# A nanobody and its interface with a FlgN family protein

The starting design is a nanobody that sets its three binding loops, the CDRs, against a mostly helical surface of a FlgN family protein from Desulfonatronospira.

Target sequence: MKDGPACLDIALELGREELTHLQEANLDEAERLSLKRKDVMDRAFAAPPVQEKDEFLEKLDRLQNLQNRITASARELHATLSQELKKIRTENKRFTGYRKASTVTPMFNAKLHKKG

Starting nanobody: EVQLVESGGGLVQAGDSLRLSCTASGRTLIAIDIAWFRQAPGKEREFVSVIKLLEDSTDYADSVRGRFSISADSAKNTVYLQMNSLKPEDTAVYYCAVEALRSDAGVYDPDAYDHWGQGTQVTVSS

In silico complex, binder last:
Amino acid sequence: MKDGPACLDIALELGREELTHLQEANLDEAERLSLKRKDVMDRAFAAPPVQEKDEFLEKLDRLQNLQNRITASARELHATLSQELKKIRTENKRFTGYRKASTVTPMFNAKLHKKG
Amino acid sequence: EVQLVESGGGLVQAGDSLRLSCTASGRTLIAIDIAWFRQAPGKEREFVSVIKLLEDSTDYADSVRGRFSISADSAKNTVYLQMNSLKPEDTAVYYCAVEALRSDAGVYDPDAYDHWGQGTQVTVSS
Repeated sequence: MKDGPACLDIALELGREELTHLQEANLDEAERLSLKRKDVMDRAFAAPPVQEKDEFLEKLDRLQNLQNRITASARELHATLSQELKKIRTENKRFTGYRKASTVTPMFNAKLHKKG
Repeated sequence: EVQLVESGGGLVQAGDSLRLSCTASGRTLIAIDIAWFRQAPGKEREFVSVIKLLEDSTDYADSVRGRFSISADSAKNTVYLQMNSLKPEDTAVYYCAVEALRSDAGVYDPDAYDHWGQGTQVTVSS
């Protein structure tokens, strides 16, 4: 049975793998690792109290730093995906408006879309 | 990308032993459930053994309990199935599998697993 500090070591390893997968856009695996890291953290705090609190607290600090890196990587990926979706929606709106304008005033709207 | 590669299968005689290996890439085998399943021709894939690395526990199908032993070597990212006292009934393709994130299935159900190896043939002659 793993003790509290051993569980924190496992959580650190899971977080490092999670960060790697986020950087590679492997979202399903990153999510799996994130959920396992949370479960392992819960087990670490449910374990009997440790006598050497300095070791436990040092590992918690490392986990917080790792969490910050994971959060930053996830936000960066989300921003990238959101920008690509906005570009796709903008392109579709321009095409839809172009077809409507082509039905009503096709020649003028063709020149406007070329400047876009 | 997660890949699982089984090895160690072959043709053996009843009573012999084999050790199967399953090496993972693209996924570190840590705090994860890994299982062996087997499939004989014309039959459904059936559970053989599971190792739950976070709990440090193992379980086995009744048909192999006492004969087979599952273990892991985290440094090699590898899971082993030691198969002793093999019987012709053990003839099958053996697959390793790693747990799925969002399955409601229990560990004995193939639906609990989302990545599978290509399999290694074990043939036990009488």

All structures and binding effects here are computed, not measured. Numbering is sequential along each chain and follows no antibody scheme.

In CDR1, R27 forms a salt bridge with target E29, I30 rests on target E13 and L14, and the A31 backbone hydrogen-bonds to target K36. In CDR2, L54 lies against target V40 and R43, while E55 and D56 pair with target R43 and K2, respectively. In CDR3, E99 pairs with target K36, R102 pairs with target E31, and L101 covers target R32 and L35.

Each candidate mutates the template, meaning the best design so far, and is compared with it.

## CDR2 and the helix around target R43

If the binder carried L54G/E55Y, replacing the leucine on target V40 and R43 and the glutamate paired with R43, would binding get stronger? No, it is predicted to weaken instead. No reliable bound arrangement emerges. Lost packing or a lost salt bridge could be responsible, but the mutations cannot be separated here.

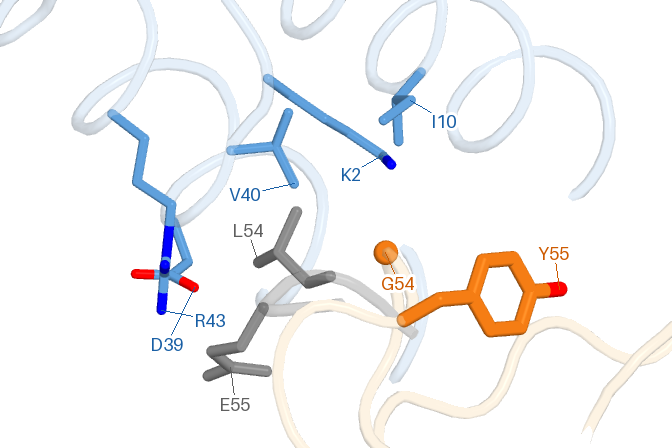
L54G/E55Y is overlaid on the template's pose near target K2, V40 and R43, with old side chains gray, new ones orange and target residues blue. Only one of the repeated predictions is pictured each time, with dashes for its possible hydrogen bonds; the description keeps to bonds found in a majority of the models.

With only that leucine changed, does the L54R candidate hold onto the target as well as before? No, it is expected to hold less well, and its placement is uncertain. Arginine probably suits the nonpolar target V40 poorly and may repel target R43.

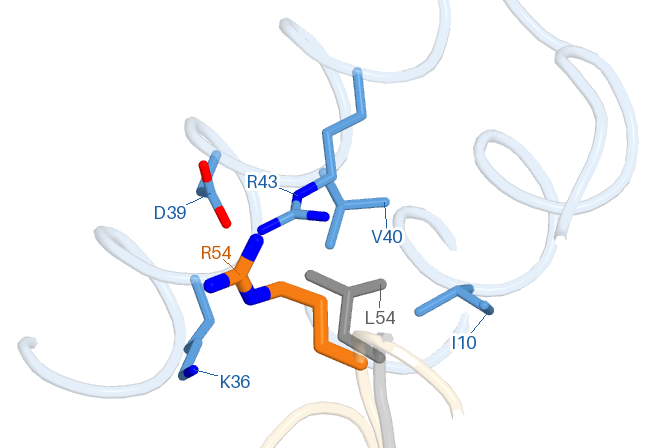
L54R is laid onto the template's pose beside target I10, V40 and R43.

## Where CDR1 and CDR2 meet the target

Binder I32 only grazes target R32, so does I32Y damage the interface? No, predicted binding benefits, and this candidate becomes the template. The tyrosine lies against target K36, and its broad ring plausibly suits the lysine's hydrocarbon stem. Binder A31 gains packing with target L14 and K36, while binder I30 leaves target E13 and L14.

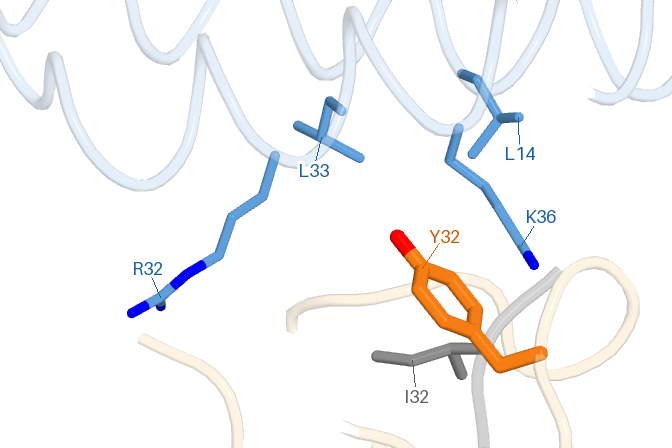
I32Y is shown with target L14, R32, L33 and K36.

In this template, binder D56 leans on target M1. Would D56S strengthen binding? No, computed binding stays about the same, and the template is kept. Serine finds no lasting partner and the binder shifts, with gains that may offset its losses. For example, binder Y32 gains a hydrogen bond to target E17, while binder R27 loses its bridge to target E29.

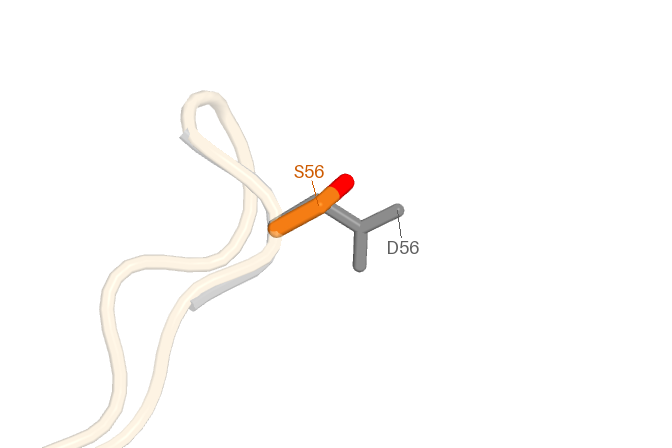
D56S is shown with the template laid onto the new pose and no target residue close enough to draw.

Binder I30 now touches target I10. Does the I30K candidate hold on as well? Yes, just as well in the prediction, so the template stands. Lysine keeps that contact and adds packing and a salt bridge with target E13. The cost of drawing both charges out of water may cancel the gain.

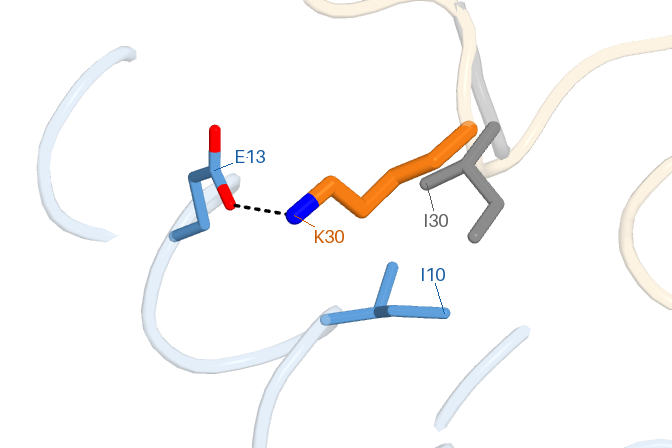
I30K appears beside target I10 and E13.

Binder L54 sits among target I10, V40 and R43. Can you tell whether L54D damages the interface? Yes, predicted binding suffers badly, and no dependable pose is found. Even a charge that could complement target R43 fares poorly, which suggests that this site chiefly needs nonpolar bulk.

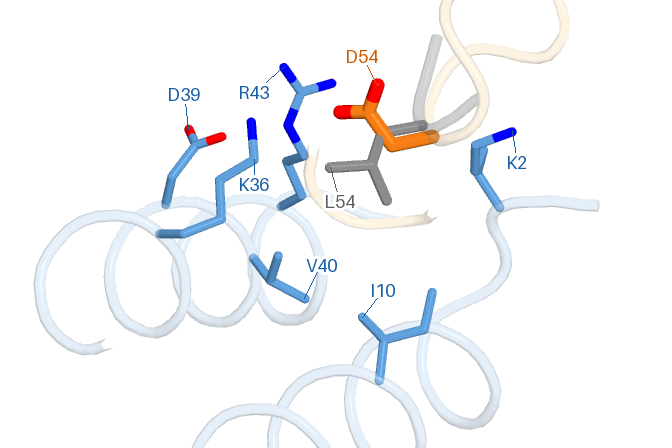
L54D is overlaid on the template's pose near target I10, D39, V40 and R43.

Would binding strengthen with D56L/D114V, which replaces the aspartate on target M1 and a CDR3 aspartate that brushes target R32? No, it is predicted to weaken greatly. The binder cannot be placed with confidence, so no contacts explain the drop, and neither mutation can be singled out.

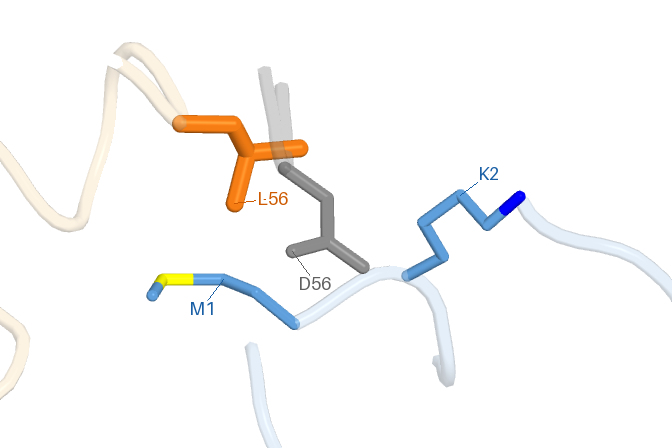
D56L is shown with target M1 and K2.

Binder L53 scarcely reaches target K2. Does the L53R candidate keep its grip? Yes, it is expected to hold about equally well, and the template is unchanged. Arginine also scarcely reaches that lysine, which may explain the tolerance. New contacts from binder V2 to target E29 and binder G26 to target H21 bring no clear benefit.

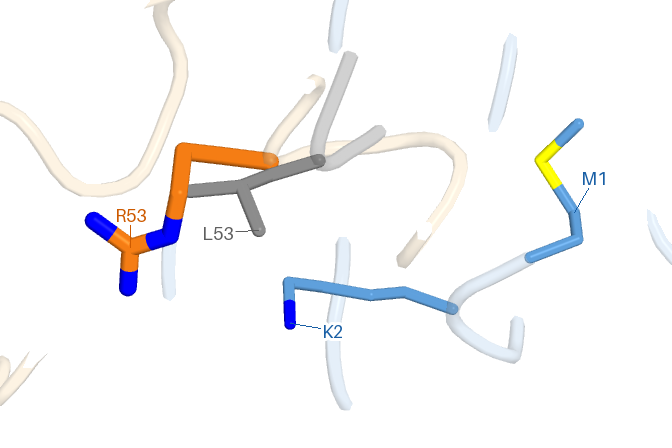
L53R appears near target M1 and K2.

Binder A31 nestles against target L14 and K36, with its backbone bonded to the latter. Does A31Y harm the interface? Yes, modelled binding suffers, and the pose becomes uncertain. The space that fits a methyl group is probably too tight for a ring.

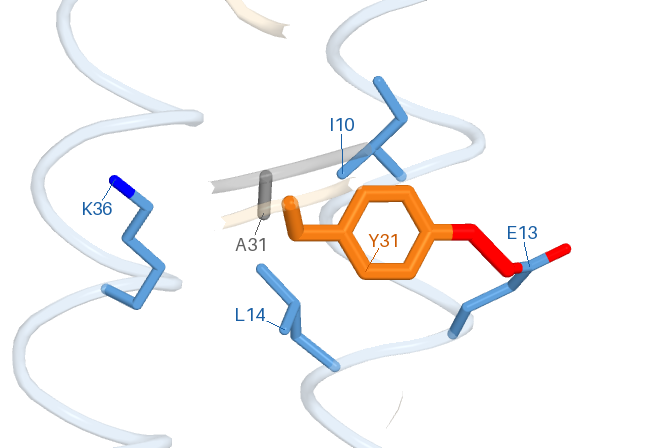
A31Y is shown among target I10, E13, L14 and K36.

## The three loops, from target K2 to R43

Binder E55 pairs with target R43, and binder L101 lies across target R32 and K36. If the binder carried E55V/L101G, would it bind more strongly? No, the prediction is weaker binding, with no trustworthy pose. The cause could be the missing charge, the missing leucine surface or both.

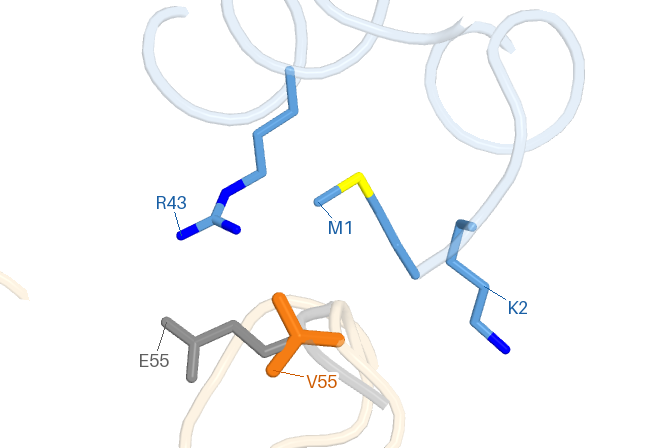
E55V is shown with target M1, K2 and R43.

Binder T28 hydrogen-bonds to target E13 and E17, while binder L53 still skims target K2. Does the T28P/L53G candidate hold on as well as before? Yes, it is predicted to hold far better, and it becomes the template. Proline fits against target E13, L14 and E17, whereas glycine makes little contact. Binder V2, G26 and I30 gain contacts with target E29, H21 and K2, respectively, though binder E55 and R102 lose their salt bridges. Proline may stiffen CDR1 and glycine may let CDR2 settle, but the credit belongs to the pair.

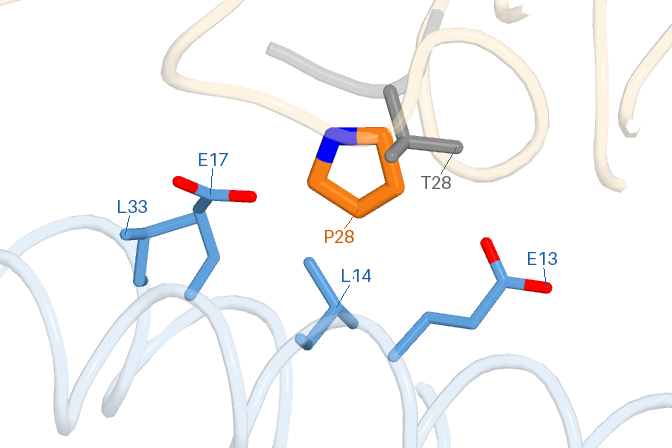
T28P appears with target E13, L14, E17 and L33.

In CDR3, H115 lies just within reach of target E29. Does H115R damage the interface? No, computed binding holds steady, and the template stays. Arginine forms a salt bridge with target E29 but also approaches the positive target R32, so attraction and repulsion may cancel.

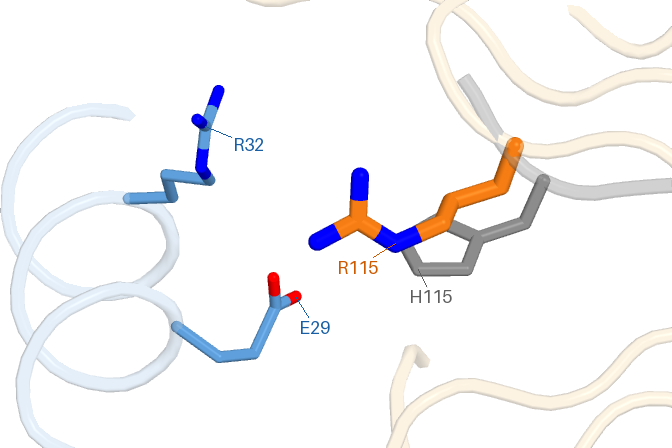
H115R is shown beside target E29 and R32.

Binder D56 now lies along target K2 and forms a salt bridge with it. Would D56S strengthen binding on this template? No, predicted binding weakens sharply, leaving no reliable pose. The same mutation is neutral when the aspartate merely touches target M1, so its cost seems to depend on whether that salt bridge is present.

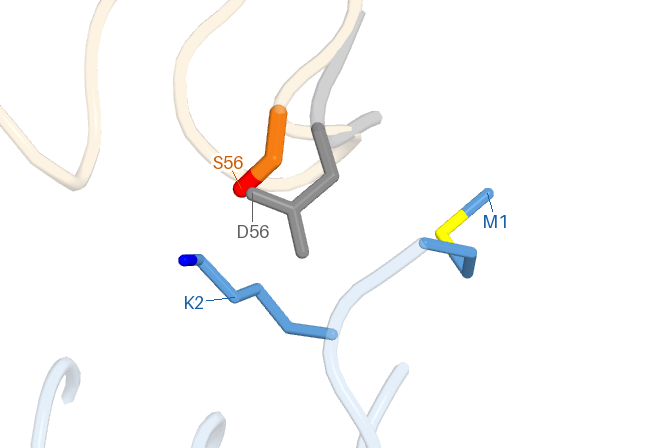
D56S is overlaid on the template's pose near target M1 and K2.

## The rim of the interface

In CDR3, D104 has no consistent partner on the target. Does the D104G candidate hold on as well as the template? Yes, and even better in the prediction, so the mutation is carried forward. Glycine has no steady contact either, but binder R102 gains a salt bridge with target D39. Extra flexibility or the loss of a nearby negative charge may free that arginine.

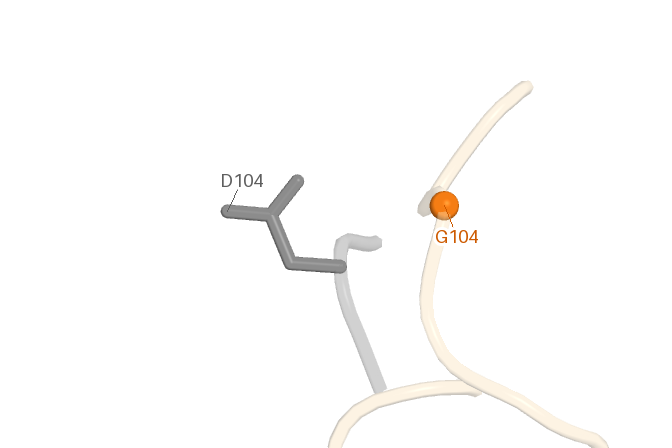
D104G is shown with no target residue near enough to draw.

The backbone of binder G26 hydrogen-bonds to target H21. Can you tell whether G26I damages the interface? Yes, binding is expected to suffer, and glycine stays. Isoleucine only grazes target R32, the backbone bond disappears, and binder V2 and R27 both lose target E29. A branched side chain probably hinders the loop shape that glycine allows.

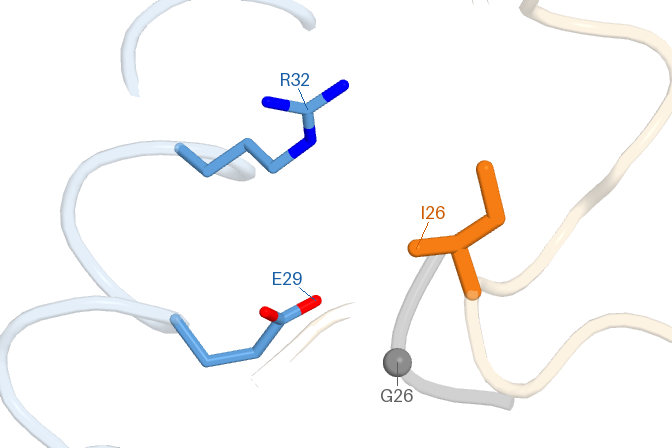
G26I appears near target E29 and R32, with the template laid onto the new pose.

## The whole interface

The best design carries T28P/I32Y/L53G/D104G. It has a confidently modelled interface and is predicted to bind far better than the starting nanobody.

Final sequence: EVQLVESGGGLVQAGDSLRLSCTASGRPLIAYDIAWFRQAPGKEREFVSVIKGLEDSTDYADSVRGRFSISADSAKNTVYLQMNSLKPEDTAVYYCAVEALRSGAGVYDPDAYDHWGQGTQVTVSS

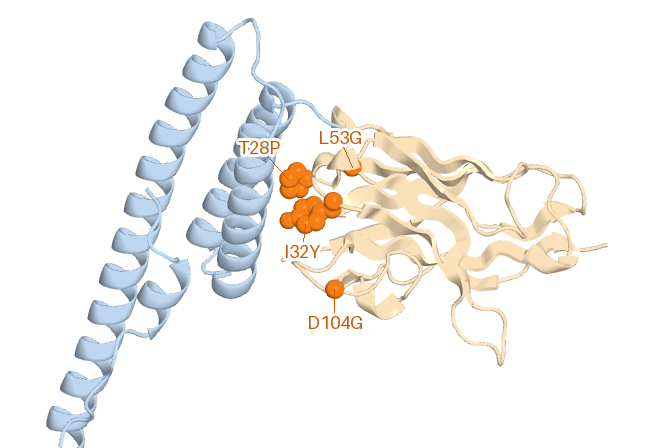
The final complex shows the target in pale blue and the binder in pale orange, with side chains that differ from the start as orange spheres.

What does this target want from a binder? In CDR1, the predictions favor glycine at 26, a small side chain at 31 and tyrosine at 32, against target L14 and K36. They also favor proline at 28 together with glycine at 53 in CDR2.

Elsewhere in CDR2, they favor nonpolar leucine at 54, among target I10, V40 and R43, and aspartate at 56 for target K2. In the final model, binder E55 again pairs with target R43, and the backbones of binder L54 and E55 hydrogen-bond to those of target K2 and M1.

In CDR3, they favor glycine at 104. Binder E99 and R102 supply charges for target K36 and D39, and binder L101 supplies nonpolar packing, though none of these three is tested alone.

The predictions argue against a charge at binder position 54, bulk at 26 or 31, and removing the aspartate at 56 while it pairs with target K2. Extra salt bridges from binder positions 30 and 115 bring no clear predicted gain.